# Designing a nanobody against a Pseudomonas anti-anti-sigma factor

Our target was an anti-anti-sigma factor from Pseudomonas.

Target sequence: MIAAESQNGVTRMAVQGEMTIYTAAELAAAWRPWLANPQSWELDLTQVPEMDGAGLQLLLLAQRELSAAGVALSLLATSPAVEQVLELCRLNSHFQGQHRA

Starting nanobody, numbered sequentially rather than by an antibody scheme: EVQLLESGGGLVQPGGSLRLSCAASGFTFSSFGMSWVRQAPGKGPEWVSGINRNSGYTYYARSVEGRFTISRDNSKNTLYLQMNSLRAEDTAVYYCAKGLVIGFGGGSKFSAHRGQGTLVTVSS

Predicted starting complex, target first:
Amino acid sequence: MIAAESQNGVTRMAVQGEMTIYTAAELAAAWRPWLANPQSWELDLTQVPEMDGAGLQLLLLAQRELSAAGVALSLLATSPAVEQVLELCRLNSHFQGQHRA
Amino acid sequence: EVQLLESGGGLVQPGGSLRLSCAASGFTFSSFGMSWVRQAPGKGPEWVSGINRNSGYTYYARSVEGRFTISRDNSKNTLYLQMNSLRAEDTAVYYCAKGLVIGFGGGSKFSAHRGQGTLVTVSS
Repeated sequence: MIAAESQNGVTRMAVQGEMTIYTAAELAAAWRPWLANPQSWELDLTQVPEMDGAGLQLLLLAQRELSAAGVALSLLATSPAVEQVLELCRLNSHFQGQHRA
Repeated sequence: EVQLLESGGGLVQPGGSLRLSCAASGFTFSSFGMSWVRQAPGKGPEWVSGINRNSGYTYYARSVEGRFTISRDNSKNTLYLQMNSLRAEDTAVYYCAKGLVIGFGGGSKFSAHRGQGTLVTVSS
């Protein structure tokens, strides 16, 4: 489930619940209106307890759509599950992460 | 209101070092990831580095890995970028941004919460 609002030219969006194969279609449908003529997105993913490859693909789709529209995508904060997936993705495609404790 | 103020830029010779700072206010700094983004004259924005809220993960663009180090001090609401072994191609306005910025538009402008930028010029 999502909660989204526009403030100061930015869409602030919180995702509550899993970003997985089981929820991806519902999340995609919820995101679609916000991808039409979009503003920059600020995502709060702290309430996402589980993420899989389908969830990652949906995030990458949003990235591509927003980039094509000339606006930015930013992850304000992430859960441990999301951070783990992003670490693997970033090492292989766009970013190189270095874990430090 | 979110406010970000970058500082520490300047003119430096190739091979030199600079440390950028970003003072943050208007939000709970320790609750958010942060990024550095740069924009060279006449070019689109380029992501440089990111850090999660507790410094557990740091991320770098391939062009700066091994030379730049991102850090933060949550007690001072400050983000840092240590830049070593600077090259002419590092010349840009450097912005700090709230969140892990993972996508930019195709134009020359990004609209995420960011500061005014600090200019780094690397020239002999």

Every structure and binding outcome here was a computed prediction, with no experiment behind it.

## Variant 1

We began in the binder's CDR3, with Leu100 to Phe and Ser111 to Asn. Neither original residue had contacts we could trust, because the starting nanobody had no reliable placement on the target. Carrying these substitutions, the binder formed a weaker predicted interaction than the start. It still lacked a dependable pose, so contacts offered no explanation, and the start remained our working design.

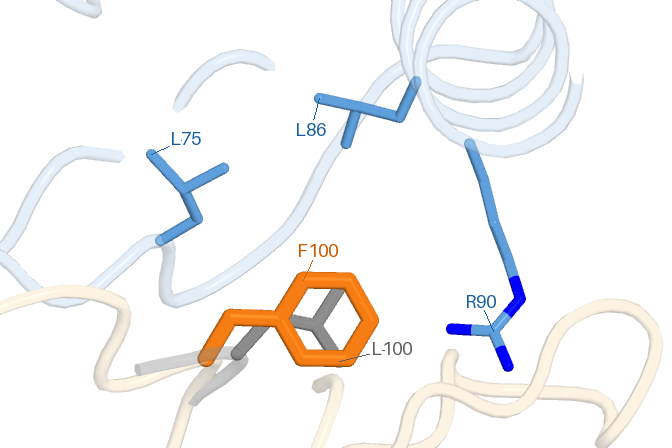
Binder Leu100 to Phe, with the old side chain gray, the new one orange, and target Leu75, Leu86 and Arg90 blue. Each close-up shows one of several predicted models, with close polar atoms joined by dashes; the text goes by what most predictions agree on, which may be fewer bonds.

## Variant 2

Next came Phe32 to Ile in CDR1, Tyr57 to Ser in CDR2, and Ile102 to Leu and Lys109 to Ala in CDR3, again with no established contacts beforehand. In this variant, predicted binding was stronger, and it became the working design.

Now we had a pose. Binder Leu102 lay against target Leu73 and Leu75 and paired its backbone with Leu73, suggesting recognition of an exposed strand edge. Binder Ile32 met target Leu76, Ser57 hydrogen-bonded to target Glu87, and the Ala109 backbone bonded to target Ser40. No substitution could be credited alone.

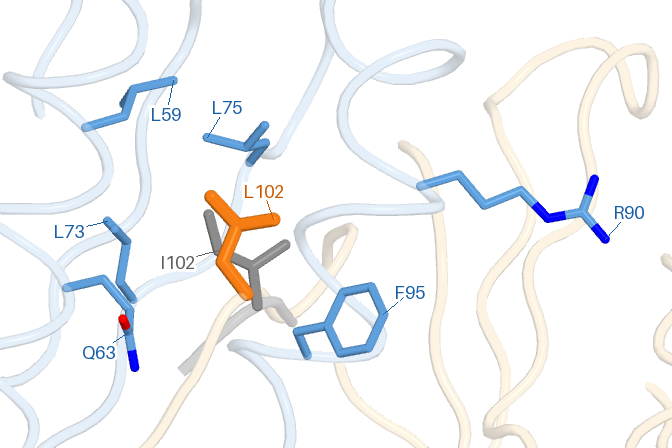
Binder Ile102 to Leu, among target Leu59, Gln63, Leu73, Leu75 and Phe95.

## Variant 3

Val101 to Ile changed a CDR3 residue that rested on target Ser74. Honestly, the mutant looked like a wash in the prediction. The pose shifted, and isoleucine only grazed target Leu73 and Ser74, so its extra carbon apparently found little to bury. We kept valine.

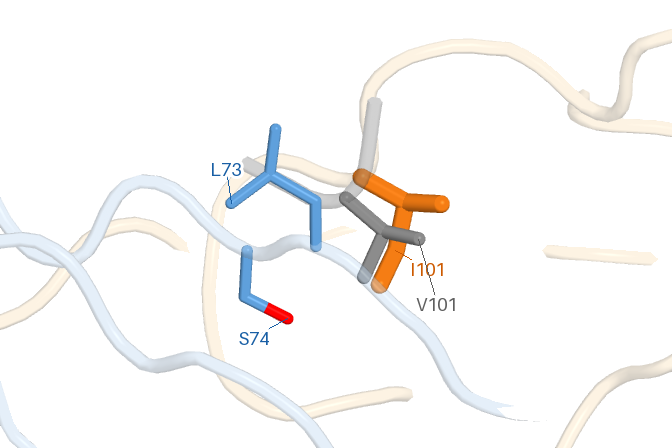
Binder Val101 to Ile, beside target Leu73 and Ser74.

## Variant 4

Here the binder took Ile32 to Phe, Val101 to Ile, Phe104 to Leu and Ala109 to Glu. In that order, the old residues touched target Leu76, Ser74, Ser67 with Ala72, and Ser40. Carrying all four, the binder formed a far weaker predicted interaction than the working design. No credible pose survived to show which change was responsible, and the set was dropped.

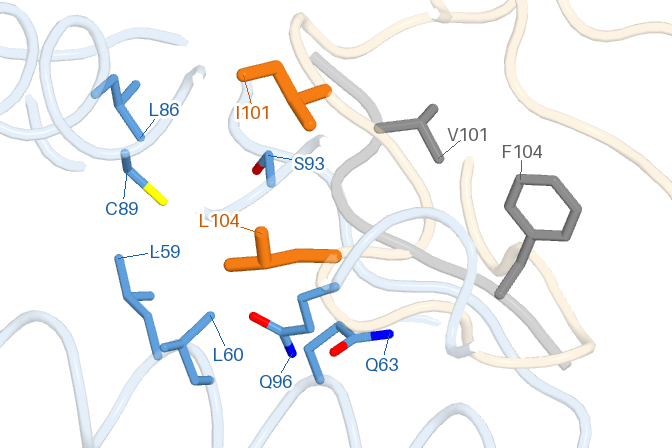
Binder Phe104 to Leu and Val101 to Ile, laid onto the earlier pose, with target Leu59, Leu60, Gln63 and Leu86.

## Variant 5

Ser57 to Gly came with Leu102 to Arg. The serine had bonded to target Glu87, while the leucine sat on target Leu73 and Leu75. In this variant, modelled binding was far weaker than in the working design. The binder no longer settled convincingly. Pushing a charge among leucines was a plausible cause, though losing the serine hydroxyl may also have mattered.

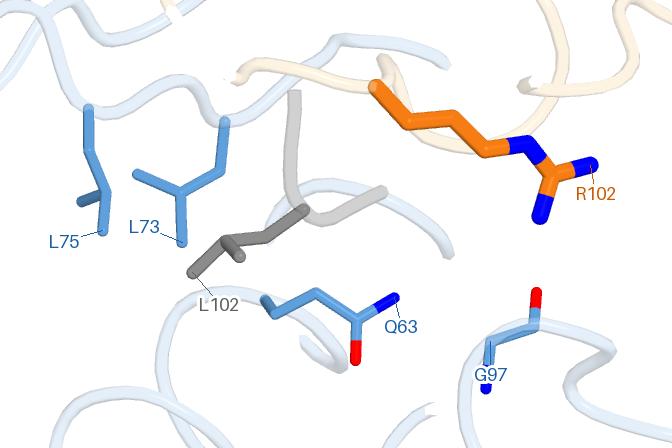
Binder Leu102 to Arg, laid onto the earlier pose, near target Gln63, Leu73 and Leu75.

## Variant 6

Gly33 to Lys added a side chain in CDR1, where glycine had simply paired its backbone with target Leu76. This mutant looked like an improvement in the prediction, and we carried it forward.

Lysine kept that backbone bond, lay along target Leu75 through Thr78, and formed a salt bridge with target Glu83. A long hydrocarbon stem with a positive tip seemed well suited to that surface. The pose also shifted, bringing binder Tyr59 to target Glu83 and Asn92, and binder Trp47 to target Gln96.

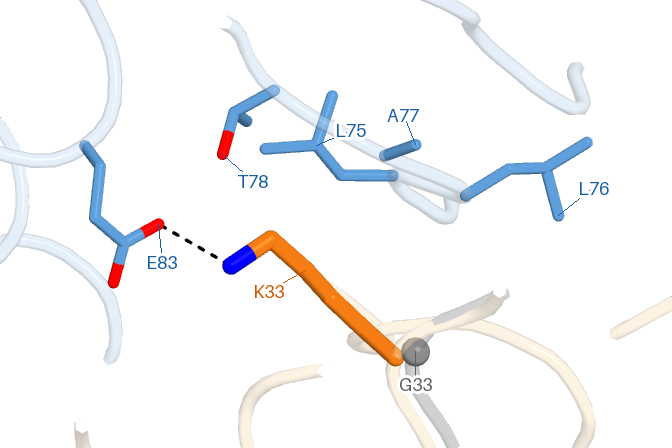
Binder Gly33 to Lys, with target Leu75 through Thr78 and Glu83.

## Variant 7

Back in CDR3, we had Phe104 to Leu and Ser111 to Pro. The phenylalanine's backbone had bonded to target Ser67, and the serine had brushed target Ala72. Carrying both substitutions, the binder formed a stronger predicted interaction and became the working design.

The new residues hardly touched the target, so the benefit was probably indirect, perhaps a reshaped loop. Binder Lys33 gained a hydrogen bond to target Thr78, and Leu100 settled against target Leu75. Binder Gly103 traded its bond to target Leu73 for one to Gln63, Gly105 released target Val71, and Lys98 escaped the like charge of target Arg12.

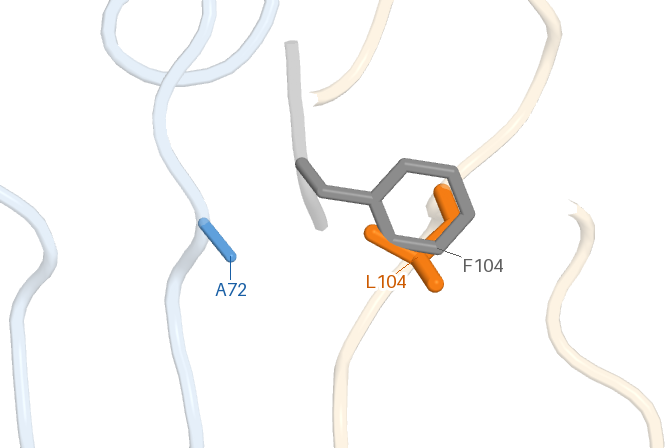
Binder Phe104 to Leu beside target Ala72, with the old binder laid onto the new pose.

## Variant 8

Lys33 to Glu reversed the charge facing target Glu83, while Arg53 to Tyr changed a CDR2 residue with no lasting contact. In this variant, predicted binding was weaker than in the working design. Glu33 still bonded to target Leu76 and Thr78, and Tyr53 reached target Ala77. However, target Glu83 lost its salt bridge and its bond to binder Tyr59, and a new bond from binder Ser55 apparently could not compensate.

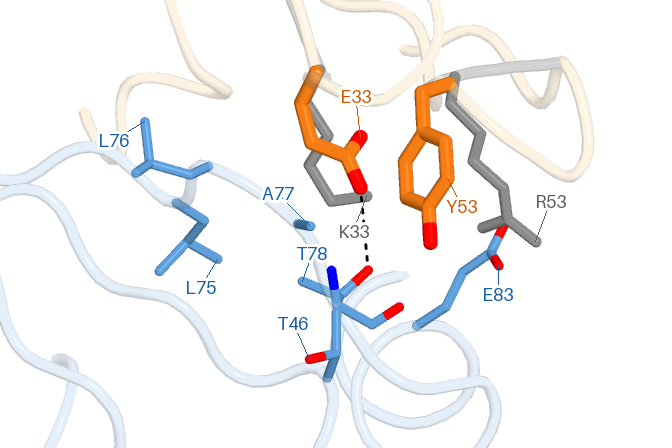
Binder Lys33 to Glu and Arg53 to Tyr, near target Leu76, Ala77, Thr78 and Glu83.

## Variant 9

Then came Gly99 to Leu and Gly103 to Phe in CDR3. The first glycine skimmed target Ser74 through Leu76, and the second bonded through its backbone to target Gln63. Honestly, the modelled mutant looked like a big step backward. It had no trustworthy pose, perhaps because the side chains crowded the target strand or prevented backbone turns that glycine allows.

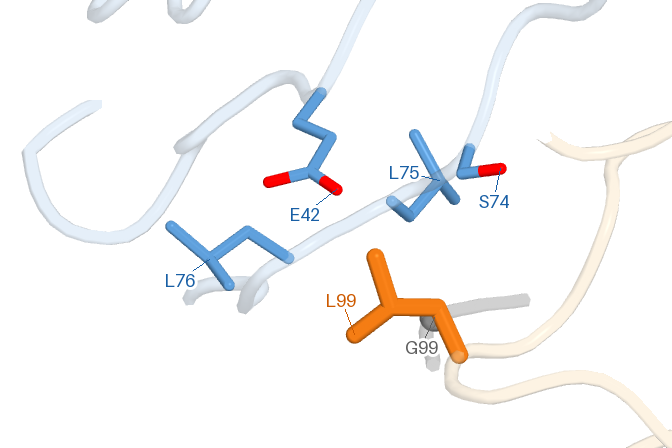
Binder Gly99 to Leu, with target Glu42 and Ser74 through Leu76.

## Variant 10

Asn52 to Met altered a CDR2 residue in light contact with target Glu83. Carrying methionine, the binder formed a weaker predicted interaction than the working design. Met52 pressed against Glu83, which lost its hydrogen bonds to binder Ser57 and Tyr59. A greasy side chain had probably displaced the carboxylate's polar partners.

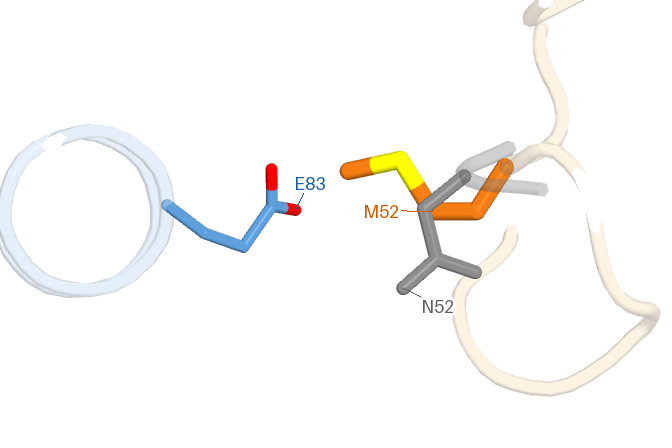
Binder Asn52 to Met, beside target Glu83.

## Variant 11

Asn52 to Pro arrived with Leu102 to Val. The asparagine had grazed target Glu83, and the leucine had nestled among target Leu59, Leu73 and Leu75. In this variant, computed binding was weaker than in the working design.

Proline made no persistent contact. In a shifted pose, valine held target Leu73 and Leu75 but exchanged Leu59 for Gln63 and Phe95. Binder Lys33 and Ser57 lost hydrogen bonds to target Thr78 and Glu83, respectively. Either substitution could have caused that loosening.

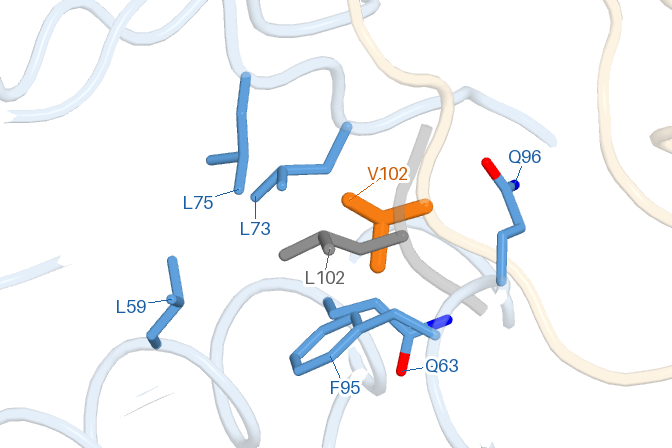
Binder Leu102 to Val, among target Leu59, Gln63, Leu73, Leu75 and Phe95.

## Variant 12

Ile32 to Phe and Val101 to Ile returned as a pair. Binder Ile32 had leaned on target Leu76, while Val101 just reached target Leu73 and Ser74. The mutant looked like a step backward in the prediction.

Phe32 still met target Leu76 and Ile101 rested on target Ser74, but binder Lys98 again approached target Arg12, a likely repulsion. Suspicion fell on phenylalanine, since Val101 to Ile alone had been neutral, albeit in an earlier design.

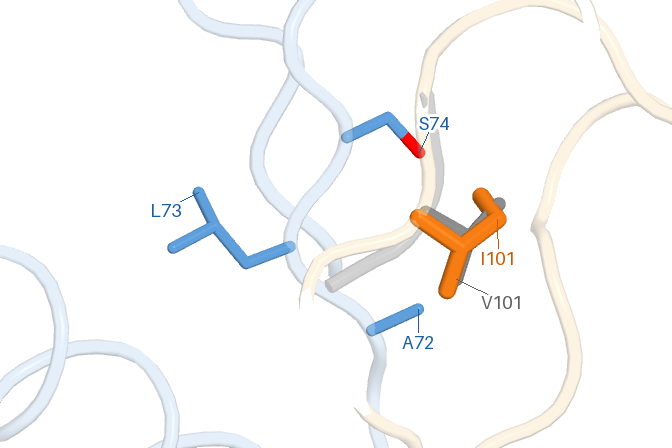
Binder Val101 to Ile, alongside target Ala72, Leu73 and Ser74.

## Variant 13

Ser57 to Arg replaced a hydroxyl that bonded to target Glu83 and Glu87. Carrying arginine, the binder formed a predicted interaction that roughly matched the working design's. Arginine made salt bridges to those same glutamates, but the cost of dehydrating and immobilizing it may have cancelled the gain. Serine stayed.

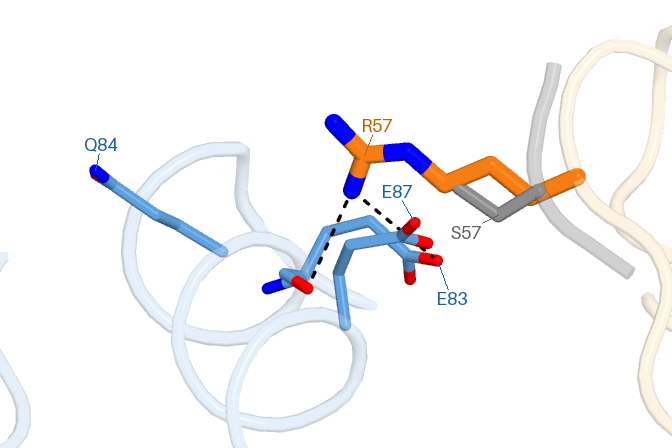
Binder Ser57 to Arg, with target Glu83, Gln84 and Glu87.

## Variant 14

Tyr59 to Met in CDR2 accompanied Gly99 to Tyr. The old tyrosine had bonded to target Glu83 and rested on Leu86, while the glycine skimmed target Ser74 through Leu76. In this variant, predicted binding was far weaker than in the working design. Once again a reliable pose vanished with bulk at binder position 99, which suggested crowding, although that position was never changed alone.

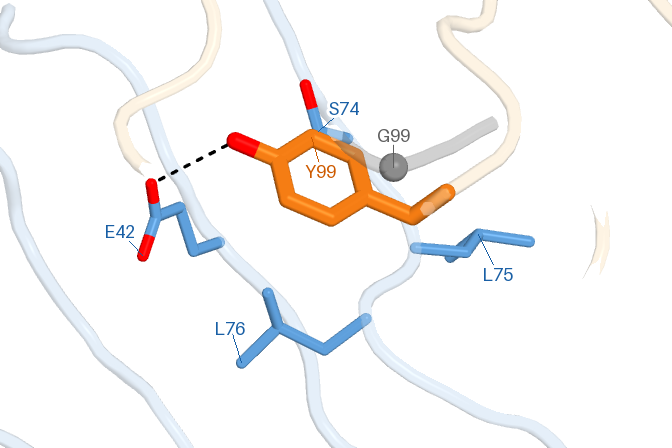
Binder Gly99 to Tyr, near target Glu42 and Ser74 through Leu76.

## Variant 15

Lys33 to Thr shortened the side chain that ran along target Leu75 through Thr78 to Glu83. Honestly, the modelled mutant looked like a step backward. Threonine kept only the backbone bond to target Leu76, and binder Ser57 and Tyr59 let go of Glu83. Lysine's reach and charge therefore seemed to support neighbouring contacts too.

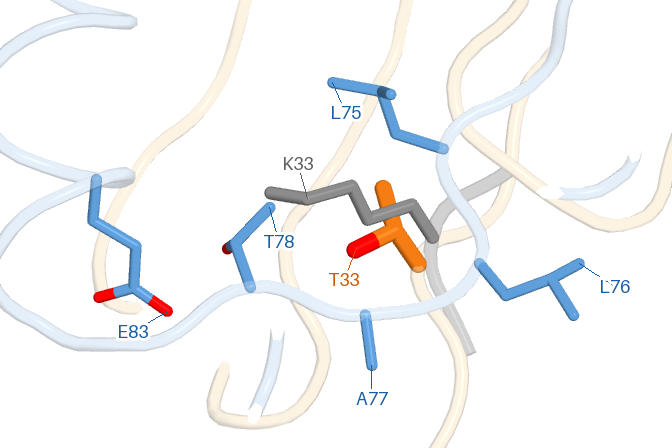
Binder Lys33 to Thr, with target Leu75 through Thr78 and Glu83.

## Variant 16

Ile32 to Phe was paired with Tyr59 to Val. The isoleucine had touched target Leu76, and the tyrosine target Glu83 and Leu86. Carrying this pair, the binder formed a weaker predicted interaction than the working design. Phe32 stayed on Leu76, whereas Val59 met only target Arg90. Losing tyrosine's hydroxyl and ring plausibly hurt, but phenylalanine may have shared the blame.

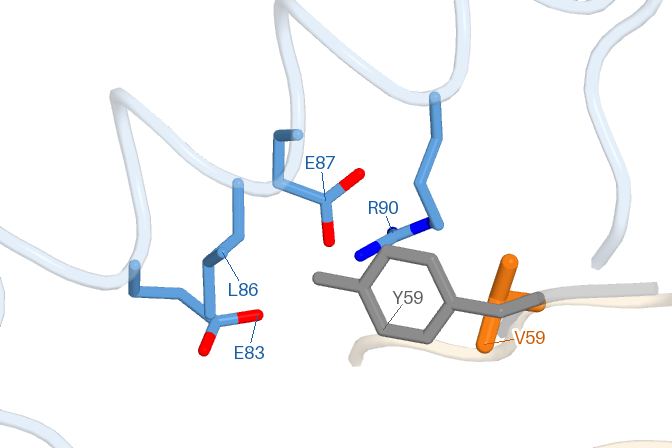
Binder Tyr59 to Val, near target Glu83, Leu86, Glu87 and Arg90.

## What the predictions favored

The best design overall was variant 7, carrying Phe32 to Ile, Gly33 to Lys, Tyr57 to Ser, Ile102 to Leu, Phe104 to Leu, Lys109 to Ala and Ser111 to Pro. Its predicted binding was far better than the start's, with moderate confidence in the interface.

Final sequence: EVQLLESGGGLVQPGGSLRLSCAASGFTFSSIKMSWVRQAPGKGPEWVSGINRNSGSTYYARSVEGRFTISRDNSKNTLYLQMNSLRAEDTAVYYCAKGLVLGLGGGSAFPAHRGQGTLVTVSS

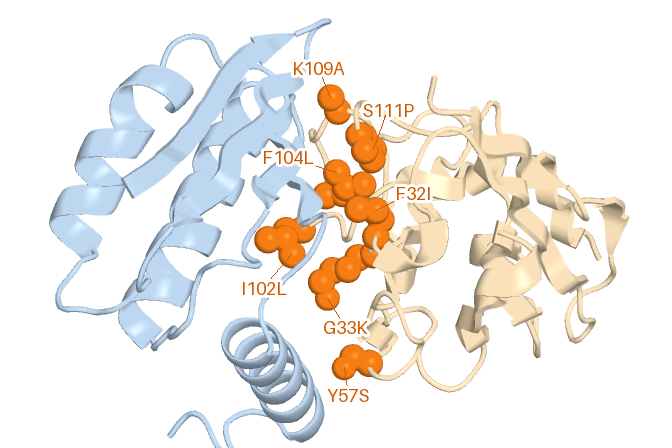
The final complex, with the target pale blue, the binder pale orange, and side chains that differ from the start as orange spheres.

So what did this target want? The predictions favored backbone pairing along its strand edge and adjoining loop, with binder positions 102, 100 and 33 meeting target Leu73, Leu75 and Leu76. Aliphatic side chains at binder positions 32, 100 and 102 covered those leucines. The target's acidic helix face, Glu83 and Glu87, suited polar partners on the binder: a long, positive lysine at 33, the best-isolated gain, with serine or arginine at 57 and probably tyrosine at 59.

The predictions disfavored a short residue at binder position 33 and methionine at 52. Less certainly, because the substitutions came in combinations, they also argued against an acid at 33, phenylalanine at 32, a charge at 102, and bulk in place of the glycines at 99 and 103.